# Nanobody design against exosporium protein C

The target is exosporium protein C from Bacillales, or possibly one domain of it. The binder is a nanobody (VHH) of 120 residues.

Target sequence: MSNISKIIKSSGILNNFNFQAFLVDVEVANLDPDDDRKALVKIFSWNNNIPTLLPVLSFNGPNLTEGNGGAITIKESTTCSFVAFTTGVFAYEVRVTLFNTSENVVVTSQGIELSGNNVVGQTVLDKDFKTVDLD

Starting nanobody: QVQLQESGGGLVQPGGSLRLSCAASGLTSGIDLMSWYRQAPGKERELVATTEHIIDFIQYADSVKGRFTISRDNAKNTVSLQMNSLKPEDTAVYYCNLWRWDGLGRETYWGQGTQVTVSS

The two are predicted to dock like this:
């Protein structure tokens, strides 16, 4: 079995008061000018204090895929978007796994309301993600 | 270019039914959330029902749950709102809304609105 290093970053659990956000958008930017990066994004509902995996749709450029179990290769100097619908979700968590290296990878998460506007209080900047060890 | 075409409004007596329809053209691959909003005179526009077909998502405002049904015909990219047991307080201009995201941009489109009037 290969020993691929993993870095797992959690947003923590965000409350979705009054279901204001109908989706969450996770942007994983590979700012490296030369090398690809590999990421897996999972988004969990924590309704009733129990994590349930939400369906995740991903955009790698114009390509839309349902990527709940698959890691995505993010080309140098590009970004991929990962989205899940959070309507009916009282609380949610974004969990990003970065493979081999996290160098020059920046992650941001944003709750989005039906108007298309960002939900105040549901922005998680890269520095606010907590590195966790979930073996 | 995305365009929305609404139809189906009209005048109906309390307890009656109407079916609104909204056809979207010009859609490409992406997330699209199709919704009905309504606005009564002197009030703010409010969400009535919404759907997204990729993950079979449906949501209703509490005031219409059990009386209204949203559905989508994916082949025609048409969303419909079946409105049963109509009440005078359902009187409003109903707007079709499309929120879409293609991974590069987020865009919102509104229909022109169709009047629904519930009165005896």
């Amino acid at each position: 079995m290969s020993n691929i290093s993993k870095i797992i970053k959690s947003s923590g659990i965000l409350n979705n008061f009054n279901f204001q956000a109908f989706l969450v958008d996770v942007e994983v930017a590979n700012l490296d000018p030369d090398d690809d990066r590999k990421a897996l994004v999972k988004i969990f509902s924590w309704n009733n204090n129990i994590p349930t995996l939400l369906p995740v749709l991903s955009f790698n450029g114009p390509n839309l895929t349902e990527g709940n179990g698959g890691a995505i290769t993010i080309k140098e100097s590009t970004t991929c978007s990962f989205v899940a619908f959070t309507t009916g979700v009282f609380a949610y968590e974004v969990r990003v796994t970065l493979f081999n290296t996290s160098e020059n990878v920046v992650v941001t998460s944003q709750g989005i309301e039906l108007s298309g506007n960002n939900v105040v209080g549901q922005t998680v900047l890269d520095k606010d993600f907590k590195t966790v060890d979930l073996d | 270019q995305v365009q929305l075409q609404e139809s189906g409004g009209g005048l109906v007596q309390p307890g009656g039914s109407l079916r609104l329809s909204c056809a979207a053209s010009g859609l490409t691959s992406g997330i699209d959330l199709m919704s009905w909003y309504r606005q009564a005179p002197g009030k703010e526009r409010e969400l009535v029902a919404t759907t997204e077909h990729i993950i079979d998502f449906i949501q209703y405002a509490d005031s219409v749950k059990g009386r209204f049904t949203i559905s989508r015909d994916n082949a025609k990219n048409t969303v419909s709102l079946q409105m049963n047991s109509l009440k005078p307080e359902d009187t409003a201009v109903y707007y079709c809304n499309l929120w879409r995201w293609d991974g590069l941009g987020r865009e919102t489109y509104w229909g022109q609105g169709t009047q629904v009037t519930v009165s005896s």

Numbering is sequential along each chain and follows no antibody scheme. The target site combines strand residues, including F22, L23, D25, L57, F59, V83, F85 and I112, with loop residues such as T87 and L114 through N118.

All structures here are computed, as is every judgment that a change strengthens, weakens or maintains binding; nothing is measured. Each candidate is built on the best design so far, called the parent sequence, and compared with it.

## 1. W to F at position 99

Engineered into the starting nanobody, W to F at position 99 is predicted to preserve binding. In CDR3, W99 lies against the target's F22, L23 and G116. The smaller ring keeps F22 and G116 and gives up L23, apparently at little cost. The parent sequence stays as it is.

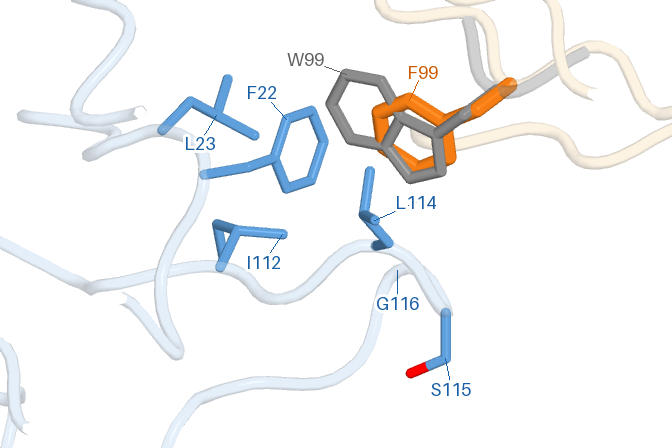
W to F at position 99 near target F22, L23 and G116, with the old side chain gray, the new one orange and target residues blue. Throughout, dashed lines are the polar contacts of just the one model drawn; the text counts only contacts that most of the models share.

## 2. I to R at position 31 and L to R at position 33

Incorporating I to R at position 31 and L to R at position 33 is expected to reduce affinity. Both sit in CDR1, where I31 rests on the target's L57, F59, V83 and F85, and L33 on its F22 and L114. The candidate has no reliable docked model. Long, charged side chains probably suit these oily surfaces poorly, though the two effects cannot be separated. Neither is kept.

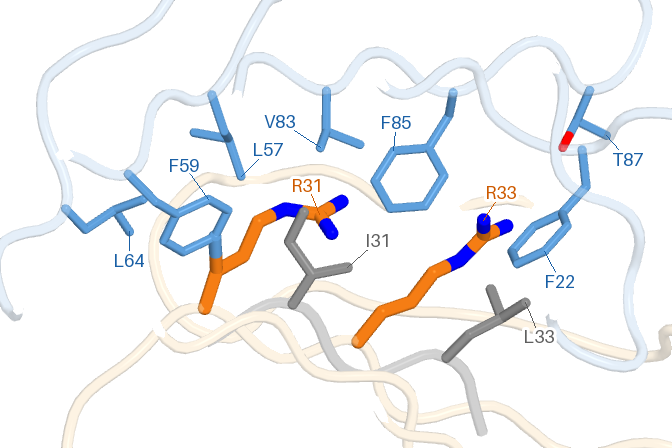
The changes to R at positions 31 and 33, with target F22, L57, F59, V83 and F85.

## 3. L to E at position 33 and I to F at position 54

For L to E at position 33 with I to F at position 54, the modelled interface is likely worse than the parent's. L33 contacts target F22 and L114, while I54 in CDR2 only grazes target L57 and L64. The variant cannot be placed with confidence. A carboxylate against nonpolar residues or crowding by the new ring could be responsible, and both changes are dropped.

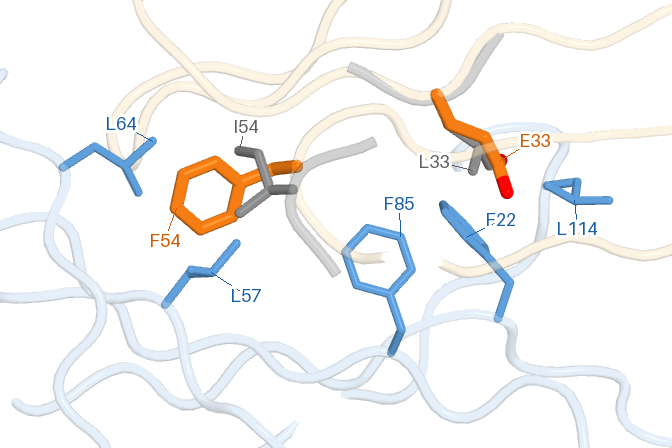
L to E at position 33 and I to F at position 54, laid onto the earlier design's pose beside target F22, L57, L64 and L114.

## 4. D to T at position 102

With D to T at position 102 in place, the binder is predicted to outbind the parent sequence. This CDR3 residue brushes target F59 and G61 before the change, and F59 and P62 after it. The neighboring W101 trades target S81 for I112. Such light contacts explain little, but removing a charge beside the target's F59 ring may help. This candidate becomes the parent sequence.

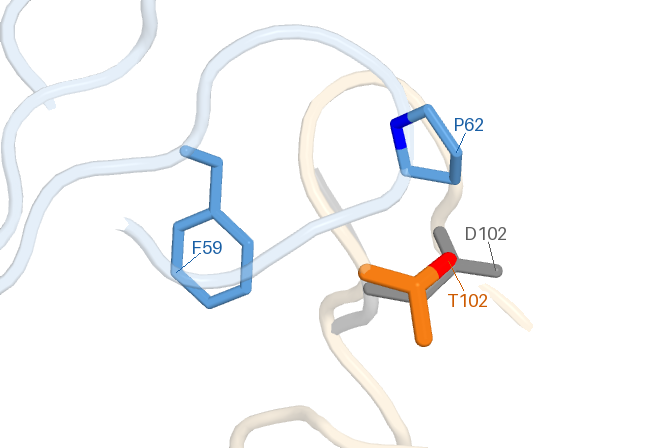
D to T at position 102, beside target F59 and P62.

## 5. F to Y at position 57

The change from F to Y at position 57 registers as flat in predicted affinity. The binder's F57, in CDR2, touches target F22, T87 and L114. Tyrosine retains the first two, and W99 picks up target I112. The ring seems to serve equally well with an added hydroxyl, and the parent keeps F57.

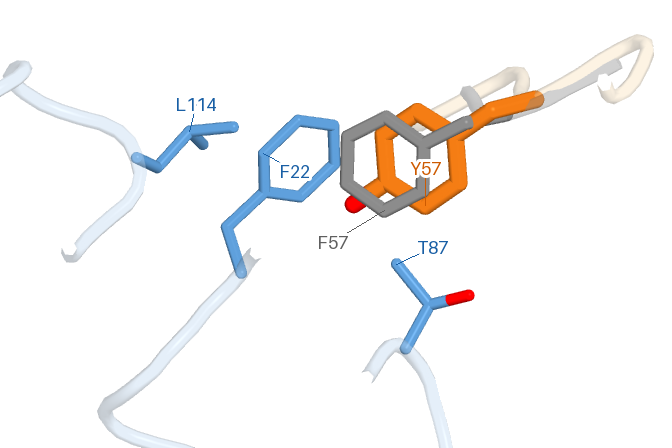
F to Y at position 57, with target F22, T87 and L114.

## 6. L to D at position 104 and R to G at position 106

Introduced together, L to D at position 104 and R to G at position 106 loosen predicted binding sharply. In the parent's CDR3, L104 leans on target T79, and R106 lightly touches target I112, G116 and N118. No dependable pose emerges for the variant. Aspartate might be repelled by the target's acidic D25 and E27, while glycine removes a side chain and may make the loop floppier. The pair is discarded.

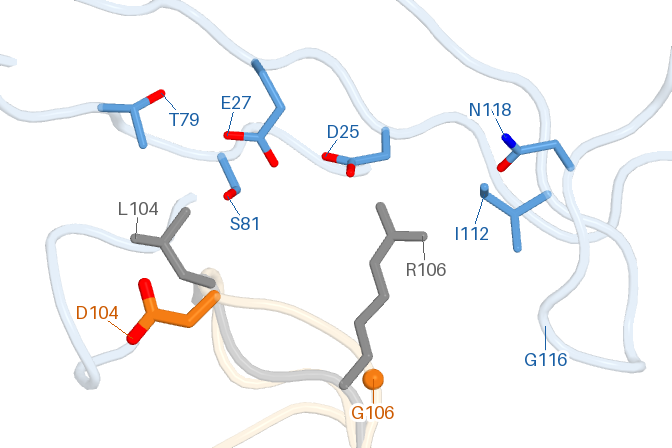
L to D at position 104 and R to G at position 106, laid onto the earlier design's pose near target D25, E27, T79, I112 and N118.

## 7. I to V at position 31 and I to F at position 54

Combining I to V at position 31 with I to F at position 54 is expected to lower affinity. I31 covers target L57, F59, V83 and F85, and I54 now also meets F85 in the parent's model. The new pose is too uncertain to read. Both replacements are hydrophobic, so the trouble may be shape: too little bulk at 31, too much at 54, or both. The parent is retained.

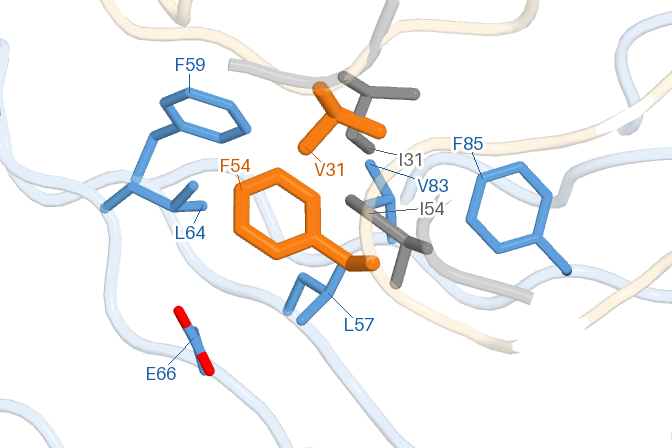
I to V at position 31 and I to F at position 54, with target L57, F59, V83 and F85.

## 8. W to F at positions 99 and 101

With W to F at both positions 99 and 101, the computed interface is far better than the parent's. W99 touches only target G116 in this parent, whereas F99 also reaches F22. W101 contacts target L23 and I112, whereas F101 spans D25, F59, S81, V83 and I112. The binder's R106 also settles against I112.

The smaller rings plausibly let CDR3 sit more snugly on the strands. The change at 99 was neutral alone, which hints at position 101, but that comparison used an earlier parent and 101 is never changed by itself. Both changes are carried forward.

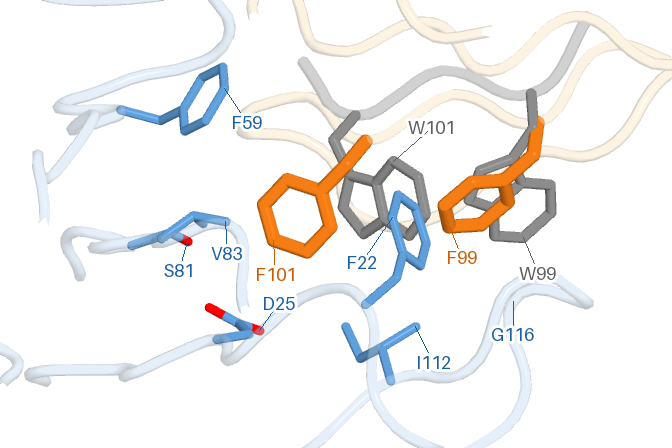
W to F at positions 99 and 101, among target F22, D25, F59, V83, I112 and G116.

## 9. G to A at position 103

Carrying G to A at position 103, the binder appears in the prediction to match the parent sequence. G103 in CDR3 forms a backbone-to-backbone hydrogen bond with target P62. Alanine instead nestles against target F59 and P62, possibly an even trade of a polar contact for a nonpolar one. Glycine stays.

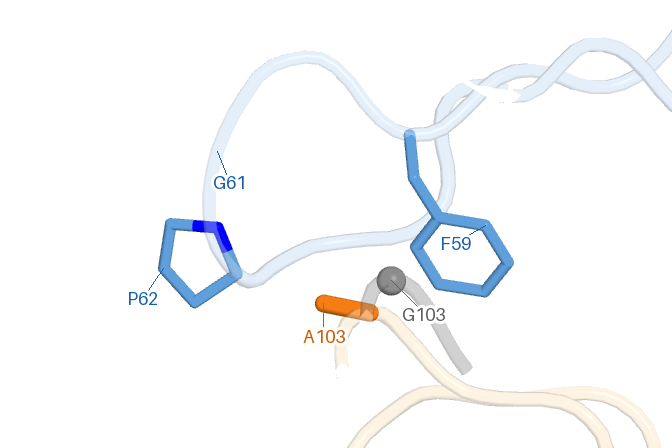
G to A at position 103, near target F59, G61 and P62.

## 10. D to N at position 32

For D to N at position 32, predicted affinity goes down. Neither residue holds a steady contact with the target from this CDR1 position. Elsewhere, the binder's I54, F57 and F101 lose target F85, L114 and S81 respectively, while L104 gains E27. The effect seems indirect, perhaps through the shape of the loop, and D32 remains.

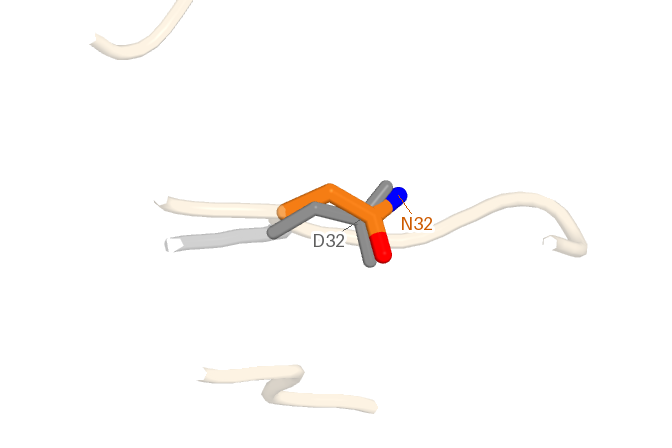
D to N at position 32, with no target residue close enough to be drawn.

## 11. G to S at position 103

Built into the parent sequence, G to S at position 103 maintains predicted binding. Like alanine, serine replaces the backbone hydrogen bond to target P62 with packing against F59 and P62. The position seems to accept a small side chain, polar or not, without benefiting. The change is not adopted.

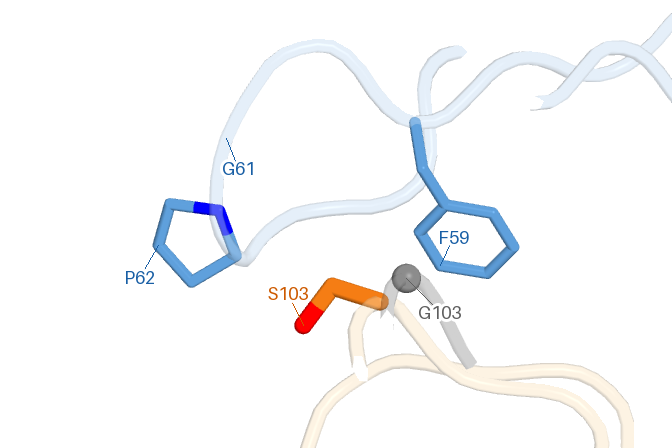
G to S at position 103, near target F59, G61 and P62.

## 12. I to V at position 31 and F to L at position 57

Incorporating I to V at position 31 and F to L at position 57 is expected to cut affinity severely. V31 keeps target L57 and F59 but loses V83 and F85. The binder's residue 57 leaves target T87 and L114 for F85.

The whole pose shifts. The binder's L33 moves from target L114 to F85, and I55 gains target P55 and L57, while I54 loses F85 and F99 loses G116. Trimming two hydrophobic anchors together may let the nanobody slide, though neither can be blamed alone. The parent stands.

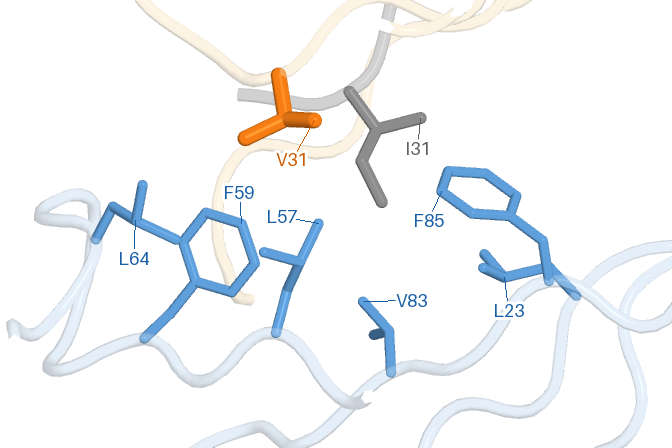
I to V at position 31, with target L57, F59, V83 and F85.

## 13. L to A at position 33

For L to A at position 33, the modelled interface is likely better than the parent's. Alanine keeps target F22 and releases L114, which is taken up by the binder's framework L47 and by F99. I54 gains target L57, while F57 loses L114 and F101 loses S81. A small, uncharged side chain may give its neighbors room to close around the target. This candidate is the new parent sequence.

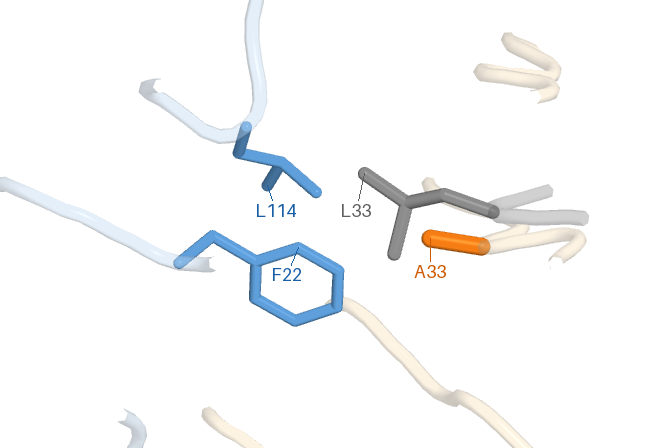
L to A at position 33, beside target F22 and L114.

## 14. G to A at position 103

With G to A at position 103 on this newer parent, the binder is predicted to bind about equally well. Glycine here skims target D25, E27, F59 and S81, while alanine packs against F59 and P62. The binder's S29 gains a hydrogen bond to the backbone of target L64, but T108 loses one to that of S115. F99 exchanges target L114 for L23 and I112, and I31 loses F59. These shifts appear to cancel, and G103 is kept.

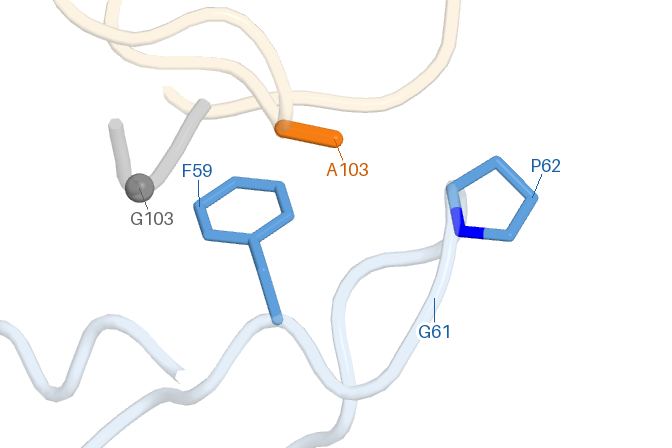
G to A at position 103 near target F59, G61 and P62, with the old binder laid onto the new pose.

## 15. R to I at position 106

R to I at position 106 brings a drop in computed affinity. R106 lies along target I112 and hydrogen bonds to N118 and the G116 backbone. Isoleucine touches I112 and G116 but cannot form those side-chain bonds. The binder's T108 also loses its bond to target S115, and F101 loses I112. F99 gains target F22, L23 and I112, yet this packing apparently cannot replace the polar links. Arginine is retained.

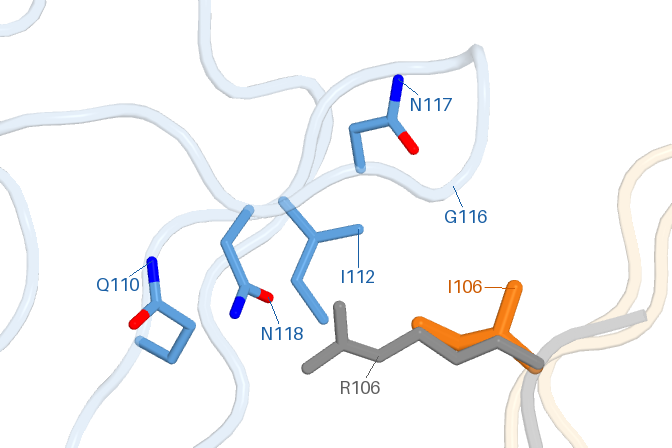
R to I at position 106, with target I112, G116 and N118.

## 16. F to L at position 99

Engineered into the parent sequence, F to L at position 99 greatly weakens predicted binding. Both residues contact target L114 and G116, so the contacts do not explain the loss. Since tryptophan and phenylalanine performed alike, a flat aromatic ring may matter here, perhaps for lying against the glycine-containing target loop. F99 stays.

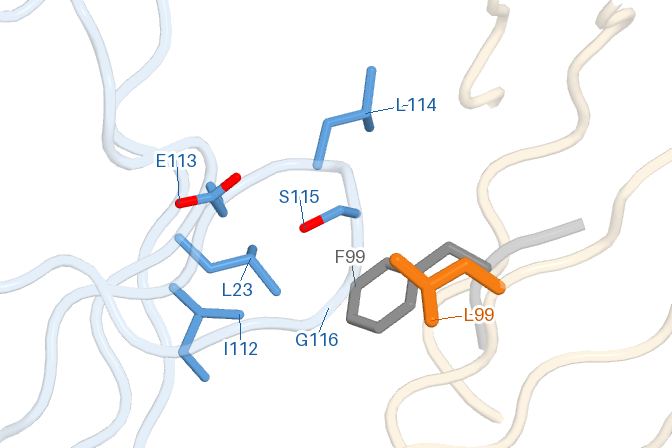
F to L at position 99, with target L114, S115 and G116.

## 17. R to S at position 100

Incorporating R to S at position 100 is not expected to alter affinity. Neither side chain at this CDR3 position engages the target consistently, which probably explains the tolerance. The adjacent F99 merely swaps target L114 for L23. The parent sequence is unchanged.

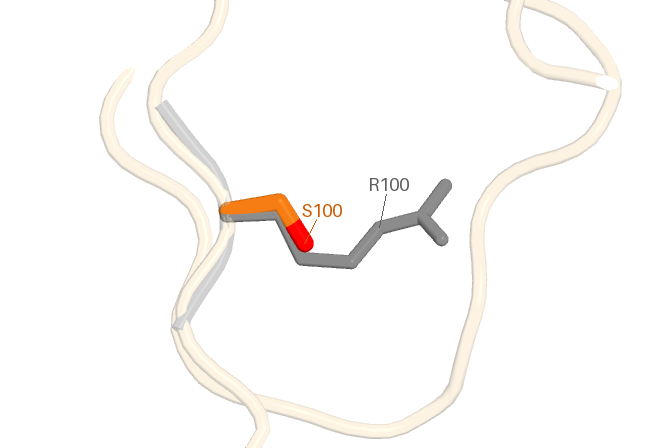
R to S at position 100, with no target residue near enough to be drawn.

## The resulting design

Candidate 13 is the best overall, with a confidently modelled interface and predicted binding far better than that of the starting nanobody. It carries L to A at position 33, W to F at positions 99 and 101, and D to T at position 102.

Final nanobody: QVQLQESGGGLVQPGGSLRLSCAASGLTSGIDAMSWYRQAPGKERELVATTEHIIDFIQYADSVKGRFTISRDNAKNTVSLQMNSLKPEDTAVYYCNLFRFTGLGRETYWGQGTQVTVSS

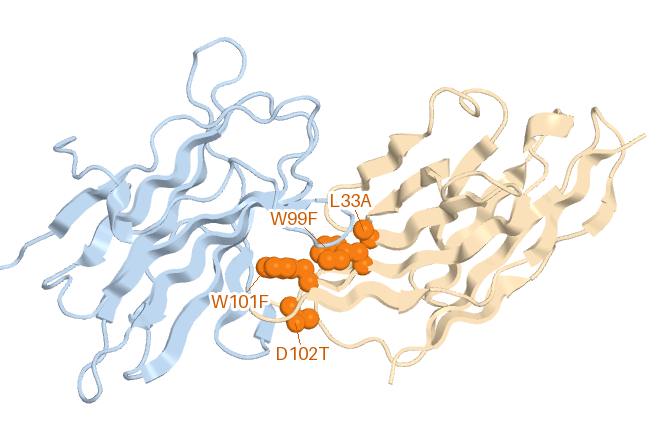
The whole final complex, with the target pale blue, the binder pale orange and the side chains that differ from the start as orange spheres.

## What this target wants from a binder

The predictions favor close hydrophobic packing across the target's strands, with hydrogen bonds to its S115 to N118 loop. In CDR3, they favor an aromatic ring at 99 against target L114 and G116, paired with phenylalanine at 101 over L23, D25, F59, V83 and I112. Arginine at 106 supplies hydrogen bonds to that loop, supported by T108, and threonine is preferred to aspartate at 102.

In CDR1 and CDR2, the favored arrangement has isoleucine at 31 on target L57, F59, V83 and F85, alanine at 33 beside F22, and phenylalanine or tyrosine at 57 against F22 and T87. The binder's E52, I54 and I55 surround target F85, while L47 and T50 meet L114. Position 100 tolerates serine, and 103 tolerates alanine or serine.

The single changes to avoid are leucine at 99, isoleucine at 106 and asparagine at 32, even though that last position makes no steady contact. The predictions also disfavor charges at 31 and 33, valine at 31, phenylalanine at 54, leucine at 57, aspartate at 104 and glycine at 106, but these appear only in pairs, so their individual costs remain uncertain.